**A nanobody against acyl-CoA-binding protein: which changes improve the predicted complex?**

The target is acyl-CoA-binding protein from Mycenaceae, a small helical protein; the sequence shown may be one domain of it.

Target: MAKEKFEAATEIAKNLPRHASLKRSGDDALYLYGYYMQATAGDNNTPRPGASLKAKWDAWNSAKGTPKEKACTMYVERVVKILTAAGDPESKRYLAQIEAAK

The binder is a nanobody, numbered sequentially along the chain shown, not by an antibody scheme.

Starting design: QVQLQESGGGLVQAGGSLRLSCAASGRTSSIYRMGWFRQAPGKEREFVATISWRDGSTYYTDSVKGRFTISRDNAKNTVYLQMNSLKPDDTAVYYCAADTDPGFFSPAEEMYDYWGQGTQVTVSS

A model of the two together, with the target as the first chain:
């Protein structure tokens, strides 16, 4: 259930930046990246990189200790929050896709 | 490590065209997405265009849609930015950037891991 919704949300997130009514911020992108990595790779046990790679590393490291299934939930809930705030017909269709995923 | 080298910048009259190139070297097999950002004097760096290495899909900031085209040559590990109908407002340093992590497109510059040194584009009126 969480895995199926996570897979649906990751496919939808590919199109989020193209959706004209959605606000795109670095915070949302980094949050989604962090929980994506936590869900798929687990804890960040890598050395902290130089400044050009630091924001992504920090986002993943912030999710450290979150079980992979809960990381899927964190990711899905943020995608749902973004789509709910947008509220347009296309976002409502994406919300229905996530809800229907099994 | 990925290194990025931009070329093709210069001075052009308004209404003119330029083609920028960005060649990637190093661990280029790890590239998932490449794009262009620009920084005008006194302004923050802003997203211009991006192309996915996996499926070729593109995304443009609104101010360049219909005038700029991003394309790729995966065999040469190179992306191009064809800039047509140039305006003085397009004057900026143009940066090539690469995202080498799996995941999702975002126009936020924090999502791009590697950057070129920039190439100047100046559009005179």
């Amino acid at each position: 259930m969480a895995k199926e919704k996570f897979e649906a949300a990751t496919e939808i997130a590919k199109n989020l930046p193209r959706h004209a009514s959605l606000k795109r911020s670095g915070d949302d992108a980094l949050y989604l990246y962090g929980y994506y990595m936590q869900a798929t790779a687990g804890d960040n046990n890598t050395p902290r990189p130089g400044a050009s790679l630091k924001a992504k590393w920090d986002a993943w490291n912030s999710a450290k200790g979150t079980p992979k299934e809960k990381a899927c939930t964190m990711y899905v809930e943020r995608v749902v929050k973004i789509l709910t705030a947008a509220g347009d017909p296309e976002s409502k269709r994406y919300l229905a896709q996530i809800e229907a995923a099994k | 490590q990925v290194q990025l080298q931009e070329s093709g910048g210069g001075l052009v009259q308004a209404g003119g065209s330029l083609r920028l190139s960005c060649a990637a070297s190093g661990r280029t097999s790890s590239i998932y997405r490449m794009g262009w950002f620009r920084q005008a004097p006194g302004k923050e760096r802003e997203f211009v265009a991006t192309i996915s290495w996996r499926d070729g899909s593109t995304y443009y900031t609104d101010s360049v849609k219909g005038r700029f085209t991003i394309s790729r040559d995966n065999a040469k590990n190179t992306v191009y930015l064809q800039m047509n109908s140039l305006k003085p407002d397009d004057t900026a340093v143009y940066y090539c950037a690469a995202d080498t992590d799996p995941g999702f497109f975002s126009p936020a510059e924090e999502m791009y891991d590697y950057w070129g040194q920039g190439t100047q584009v100046t559009v005179s009126s």

The starting nanobody mainly uses its third loop, CDR3, with help from CDR2. On the target, Lys14, Arg18, Arg24 and Lys56 supply positive charge, while Ala13, Pro17, Ala29, Leu30 and Tyr33 offer greasy or aromatic surface. Binder Asp99, Asp101 and Asp113 form salt bridges with target Lys56, and binder Met111 packs beside them. No measured affinities support what follows: structures and outcomes alike are computed. Each trial changes the running best, which is replaced only when a variant is predicted to be better.

1. Rate Asp101→Ala + Phe104→Gly, both in CDR3, as positive, negative or null for affinity. Negative, most likely; the starting design remains the running best. Asp101 had hydrogen-bonded to target Tyr33 and paired with Lys56, while Phe104 packed on Ala13. The variant's modelled pose is too uncertain to read new contacts. Alanine has no charge and glycine no side chain, so lost contacts probably explain the drop, though the two changes can't be separated.

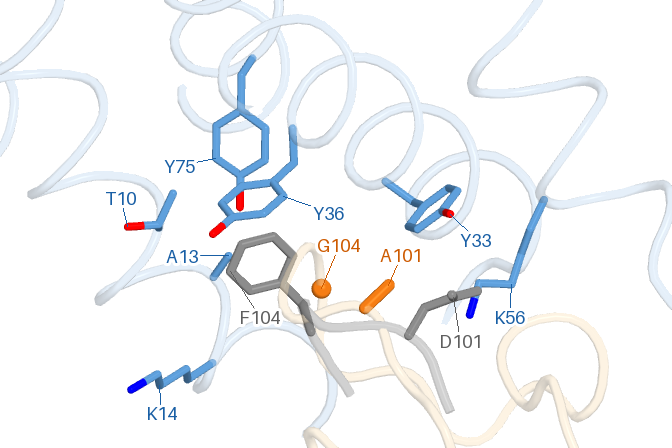
Close-up of Phe104→Gly and Asp101→Ala, with the old side chains gray, the new ones orange and target residues including Ala13, Tyr33 and Lys56 blue. Throughout, dashed lines are the polar contacts of just the one model drawn; some don't hold up in repeat predictions, and the text doesn't count them.

2. Is Pro102→Ile + Ser106→Thr + Pro107→Tyr, all in CDR3, likely to be harmful to binding? No, likely neutral; the starting design stays. Ile102 makes only marginal contact, as Pro102 did, and Thr106 has no lasting one. Tyr107 keeps the packing on target Arg24 but loses Pro17. The pose shifts, moving Phe104 onto Lys14 and Phe105 from Pro17 to Leu16 and Asp28. Gains and losses may roughly cancel.

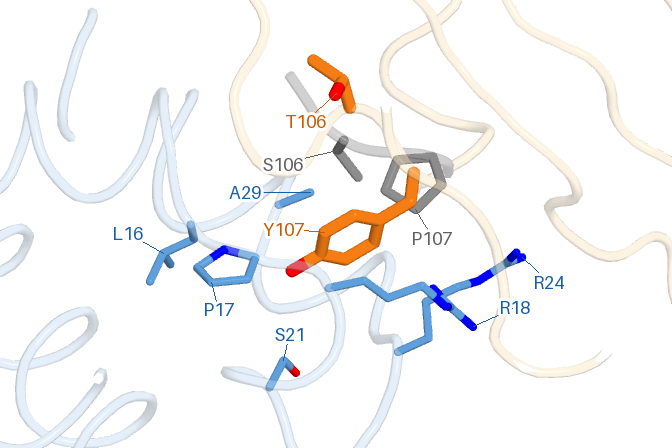
Close-up of Pro107→Tyr and Ser106→Thr, with target residues including Pro17, Arg18 and Arg24.

3. What does Tyr59→Met + Glu110→Lys + Asp113→Arg, the first in CDR2 and the others in CDR3, do to the strength of the complex? Nothing notable, by prediction, so the running best is unchanged. Met59 keeps the packing on target Pro17 but not Tyr59's hydrogen bonds to the Pro17 backbone and to Arg24. Lys110 gains a hydrogen bond to the Ser25 backbone and packing on Leu30. Arg113 still packs on Leu53 but, being positive, cannot keep the salt bridge with Lys56. The new contacts may offset the lost ones.

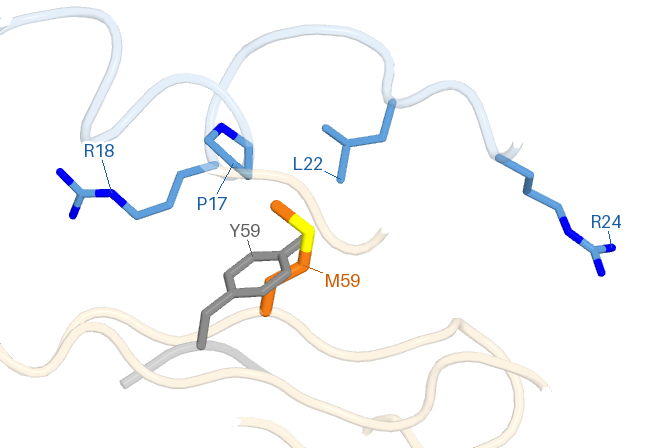
Close-up of Tyr59→Met, with target Pro17, Arg18, Leu22 and Arg24.

4. Rate Phe105→Lys + Asp113→Leu, both in CDR3, as positive, negative or null for affinity. Negative, most likely, and neither change is kept. Phe105 had packed on target Pro17; Asp113 had packed on Leu53 and paired with Lys56. The new contacts can't be read with confidence. Lysine brings a positive charge to a surface already rich in it, and leucine cannot form a salt bridge, so either change could contribute.

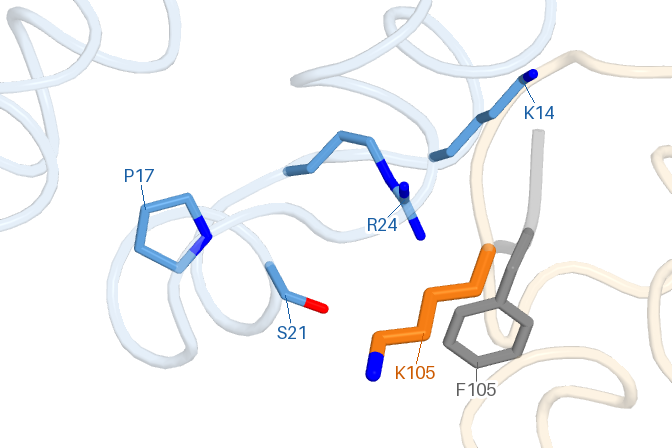
Close-up of Phe105→Lys, with target Lys14, Pro17, Ser21 and Arg24.

5. Is Asp99→Leu + Pro102→Ile + Pro107→Tyr, all in CDR3, likely to be harmful to binding? No, likely beneficial, and this variant becomes the running best. Asp99's salt bridge with target Lys56 disappears, and Leu99 finds no steady partner. Ile102, however, packs on Lys14, Tyr33 and Tyr36, and its backbone hydrogen-bonds to Lys56. Tyr107 packs on Pro17 and Arg18. As the pose shifts, Phe104 reaches Lys14 and the Phe105 backbone bonds to that of Ala13, though Asp101 loses its packing. The greasy contact around Ile102 plausibly outweighs the lost charge pair; trial 2 had the same changes at 102 and 107 without this gain, so the setting matters.

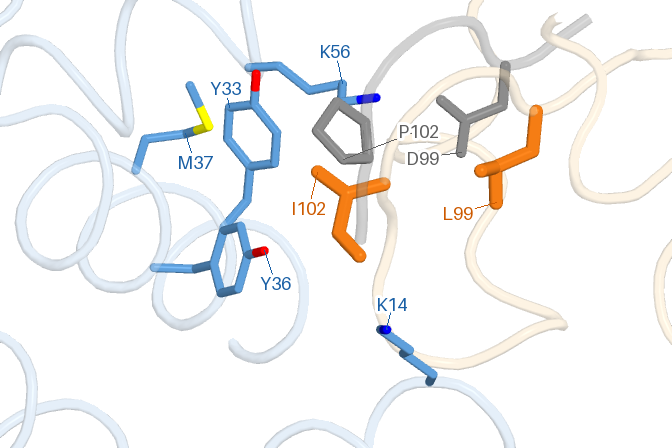
Close-up of Pro102→Ile and Asp99→Leu, with target Lys14, Tyr33, Tyr36, Met37 and Lys56.

6. What does Tyr59→Leu + Met111→Arg, in CDR2 and CDR3, do to the strength of the complex? It weakens it greatly, by prediction, so the running best stands. Tyr59 had hydrogen-bonded to the target's Asn15 backbone and packed on Pro17. Met111 had packed on Ala29, Leu30, Tyr33 and Lys56. The new pose is unreliable. Arginine puts a positive charge near Lys56 where a neutral, greasy side chain had been, a likely problem, but the change at 59 may also contribute.

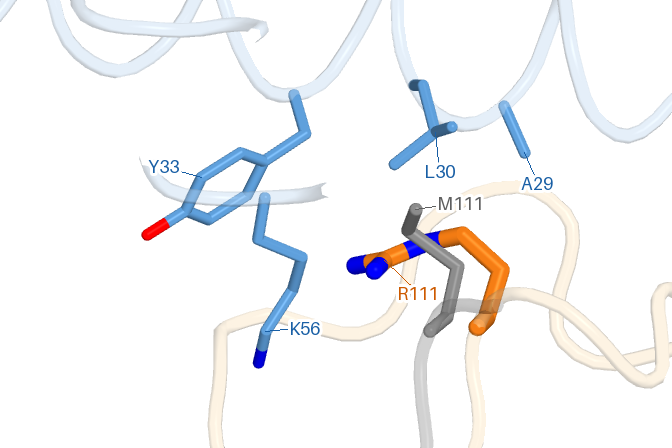
Close-up of Met111→Arg, with target Ala29, Leu30, Tyr33 and Lys56.

7. Rate Arg33→Tyr + Phe104→His, in CDR1 and CDR3, as positive, negative or null for affinity. Negative, most likely; the running best is kept. Arg33's hydrogen bond to target Asn15 is gone, and Tyr33 in the binder merely grazes Lys14. His104 gains a hydrogen bond to Tyr75 but gives up packing on Ala13, Leu32 and Tyr33. Ile102 also loses Lys14 and its backbone bond to Lys56. Histidine is smaller and more polar than phenylalanine, which may suit this greasy pocket less well.

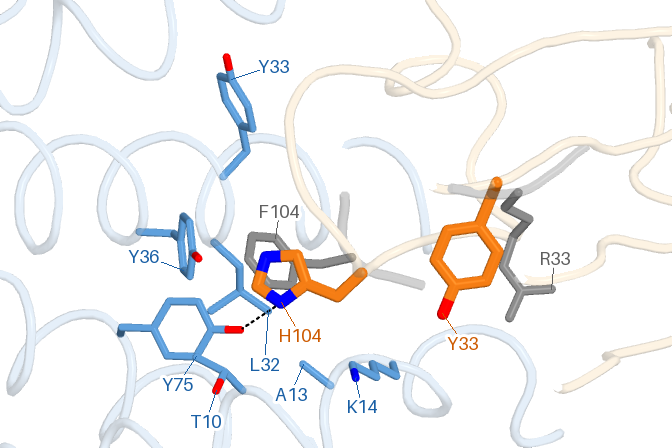
Close-up of Phe104→His and Arg33→Tyr, with target residues including Lys14, Tyr33, Tyr36 and Tyr75.

8. Is Gly103→Asp + Phe105→Leu + Glu110→Asp, all in CDR3, likely to be harmful to binding? Yes, likely harmful, so none is carried forward. Phe105 had packed on target Leu16, Asp28, Ala29, Leu32 and Ile82; Leu105 keeps only Leu32. Asp110 retains Leu30 but loses Gly26, and residue 103 makes only slight contact either way. Ile102 again loses Lys14 and its bond to Lys56. Leucine's smaller, non-aromatic side chain probably fills less of the pocket, though the trio was tested together.

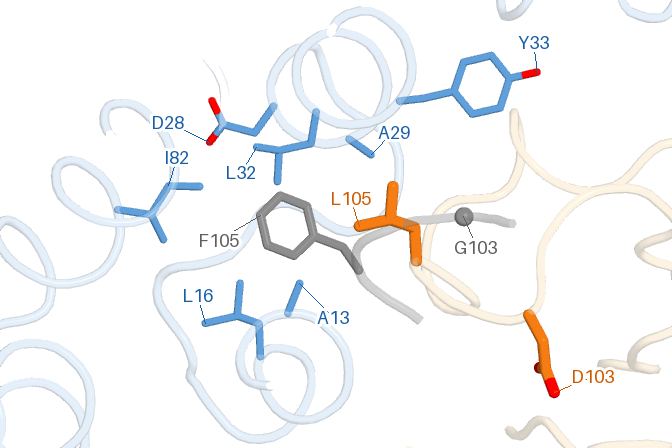
Close-up of Phe105→Leu and Gly103→Asp, with target residues including Leu16, Ala29, Leu32 and Ile82.

9. What does Ile102→Val + Met111→Phe, both in CDR3, do to the strength of the complex? It weakens it greatly, by prediction, and the running best remains. Ile102 had packed on target Lys14, Tyr33 and Tyr36, and Met111 on Ala29, Leu30, Tyr33 and Lys56. The replacements have no dependable pose. Both are still greasy, so greasiness alone may not be enough; the size and shape of the side chain probably matter too.

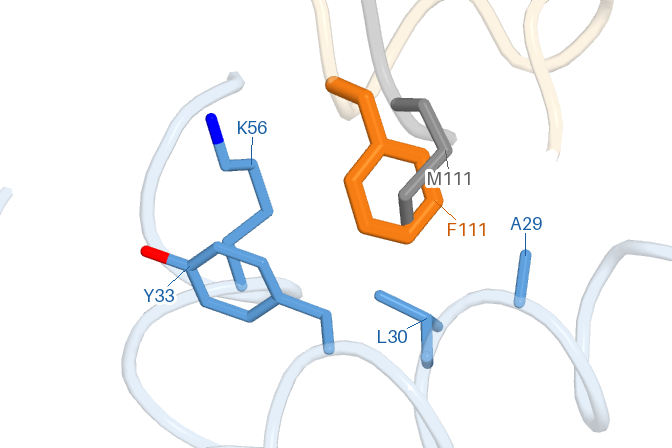
Close-up of Met111→Phe, with target Ala29, Leu30, Tyr33 and Lys56.

10. Rate Arg33→Phe + Asp113→Phe, in CDR1 and CDR3, as positive, negative or null for affinity. Negative, most likely, and by a wide margin; neither change is kept. Arg33 had hydrogen-bonded to target Asn15. Asp113 had paired with Lys56, packed on Leu53 and bonded through its backbone to Ser52. No trustworthy new contacts can be read. Phenylalanine can replace neither the polar bond nor the charge pair, which may explain the fall, but the shares are unknown.

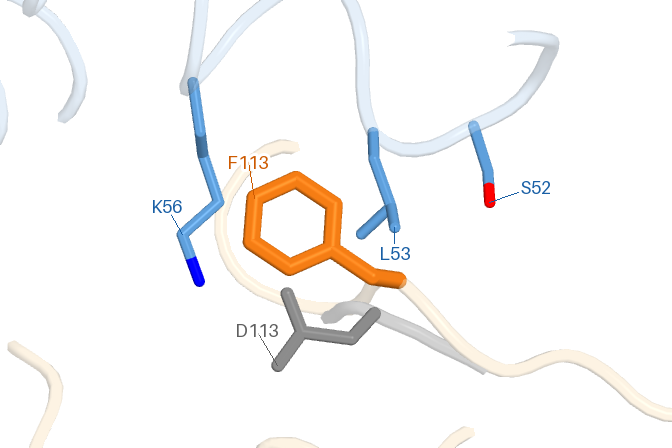
Close-up of Asp113→Phe, the variant laid onto the earlier design's pose, with target Ser52, Leu53 and Lys56.

11. Is Tyr32→Phe + Tyr59→His, in CDR1 and CDR2, likely to be harmful to binding? No, likely neutral; the running best stays as it was. Tyr32 had only brushed target Lys14 and Asn15, and Phe32 has no steady contact. His59 keeps both the hydrogen bond to the Asn15 backbone and the packing on Pro17. With the main contacts preserved, little change is unsurprising.

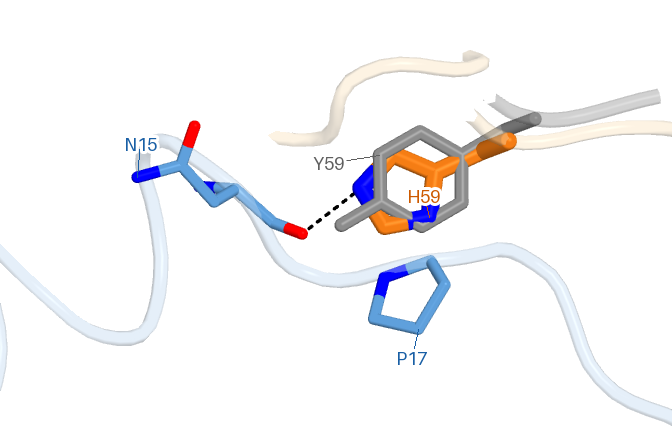
Close-up of Tyr59→His, with target Asn15 and Pro17.

12. What does Ser29→Phe + Tyr32→Ala, both in CDR1, do to the strength of the complex? It strengthens it, by prediction, and the variant becomes the running best. Yet neither new side chain touches the target steadily: position 29 had no contact before, and Ala32 loses Tyr32's slight touch on Lys14 and Asn15. The contacts don't explain the gain.

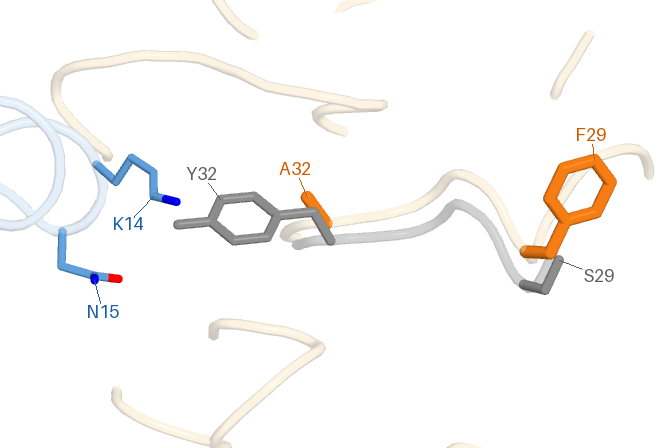
Close-up of Tyr32→Ala and Ser29→Phe, with target Lys14 and Asn15.

13. Rate Arg33→Ala + Tyr107→Phe, in CDR1 and CDR3, as positive, negative or null for affinity. Negative, most likely, and strongly so; the running best is retained. Ala33 cannot make Arg33's hydrogen bond to target Asn15. Phe107 swaps packing on Leu16 for Pro17, Leu22 and Lys23, while Ile102 loses Lys14, Tyr36 and its backbone bond to Lys56. New packing at 107 evidently doesn't compensate in the model; losing the polar arginine is one plausible cause.

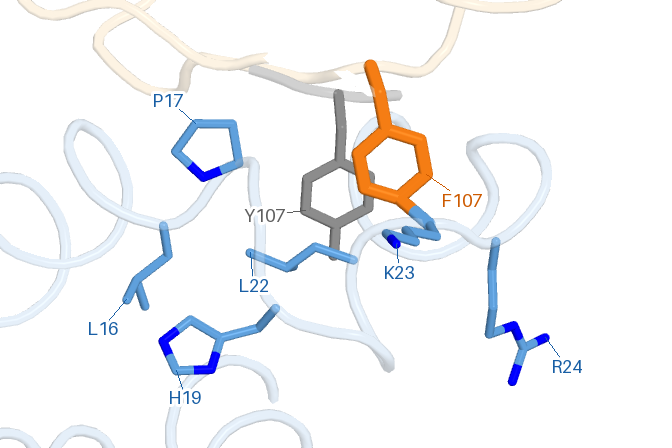
Close-up of Tyr107→Phe, with target residues including Leu16, Pro17, Leu22 and Lys23.

14. Is Ile102→Leu + Tyr114→His, both at the CDR3 end of the binder, likely to be harmful to binding? Yes, likely very harmful, so the running best is unchanged. Leu102 keeps target Tyr36 but loses Lys14, Tyr33 and the backbone bond to Lys56. Asp101 regains its hydrogen bond to Tyr33 and salt bridge with Lys56, without rescuing the prediction. Leucine has the same size as isoleucine but a different branching, so shape may matter here. His114 gives up only a faint touch on Leu53.

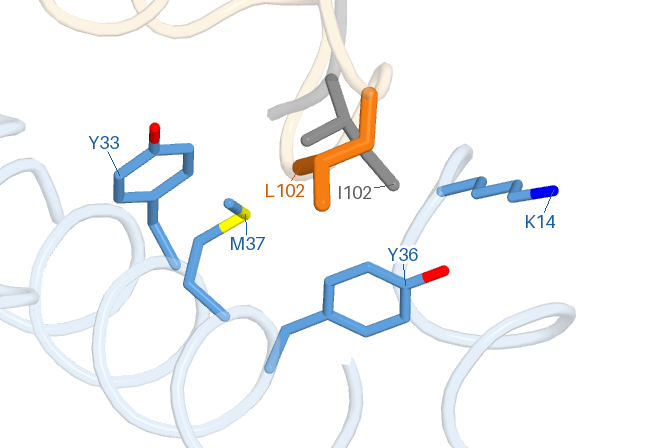
Close-up of Ile102→Leu, with target Lys14, Tyr33, Tyr36 and Met37.

15. What does Ser52→Asp + Ser106→Thr + Tyr107→Asp, the first in CDR2 and the others in CDR3, do to the strength of the complex? It strengthens it, by prediction, and becomes the running best. Asp107 trades packing on target Leu16 for a salt bridge with Arg18. Thr106 packs on Asn15, and its backbone bonds to that of Leu16; Asp52 only grazes Asn15. Phe104 loses Thr10 and Met111 loses Lys56 packing. Opposite charges at 107 and Arg18 offer a likely reason, though Thr106 may share in the gain.

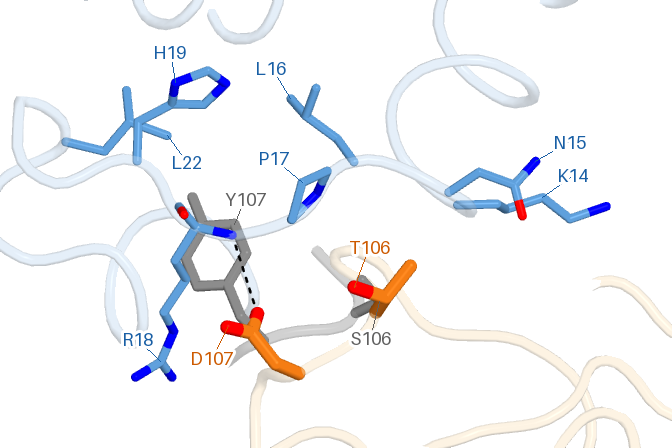
Close-up of Tyr107→Asp and Ser106→Thr, with target residues including Asn15, Leu16 and Arg18.

16. Rate Arg33→Gln + Thr100→Lys + Asp107→Leu, in CDR1 and CDR3, as positive, negative or null for affinity. Negative, most likely, by a large margin; the running best is not replaced. Gln33 loses the hydrogen bonds to target Asn15 and the Lys14 backbone, Leu107 loses the salt bridge with Arg18, and Lys100 finds no steady contact. The pose shifts, bringing binder Arg54 near like-charged Lys14 and costing Ile102 its Tyr36 packing and Lys56 bond. Loss of polar and charged partners probably contributes, but no single change can be blamed.

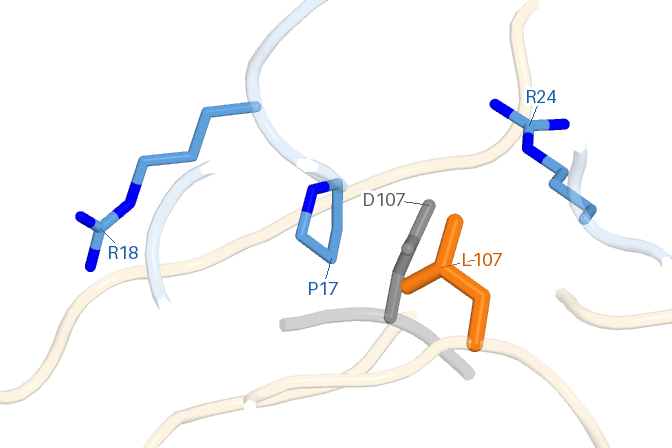
Close-up of Asp107→Leu, with target Pro17, Arg18 and Arg24.

The overall best is the variant from trial 15, predicted to be far better than the starting design.

Final design: QVQLQESGGGLVQAGGSLRLSCAASGRTFSIARMGWFRQAPGKEREFVATIDWRDGSTYYTDSVKGRFTISRDNAKNTVYLQMNSLKPDDTAVYYCAALTDIGFFTDAEEMYDYWGQGTQVTVSS

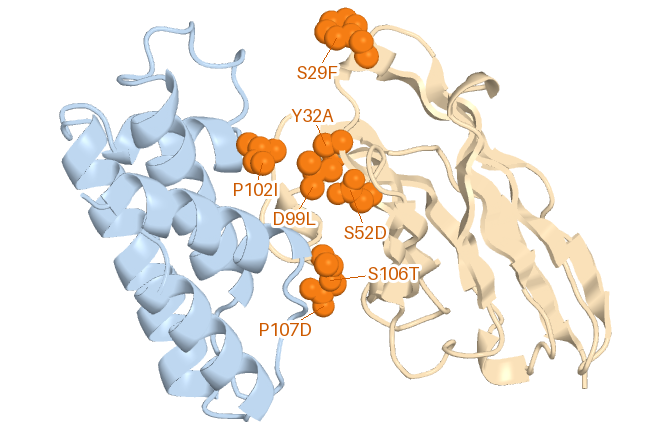
The whole final complex, with the target pale blue, the binder pale orange and the side chains that differ from the start shown as orange spheres.

What does this target want from a binder? The predictions favor a greasy CDR3 core framed by well-placed polar and charged groups. Phe104 and Phe105 fill the surface around target Ala13, Leu32 and Tyr33; glycine or histidine at 104, and lysine or leucine at 105, all came in variants predicted to be worse. Ile102 sits against Lys14, Tyr33 and Tyr36, and Met111 against Ala29, Leu30 and Tyr33. Even close greasy substitutes there accompanied large predicted losses.

Around that core, the predictions favor arginine at 33, facing Asn15, and an acid at 107, facing Arg18. Tyrosine, phenylalanine, alanine and glutamine at 33 all appeared in weaker variants. Position 59 tolerates methionine or histidine in the combinations tried. Asp113 pairs with Lys56, but its importance is uncertain: arginine there came with little change, leucine and phenylalanine with losses. Avoid trimming the aromatic core or placing a positive charge at 105 or 111. Since every trial combined changes, these remain patterns to test singly, not settled rules.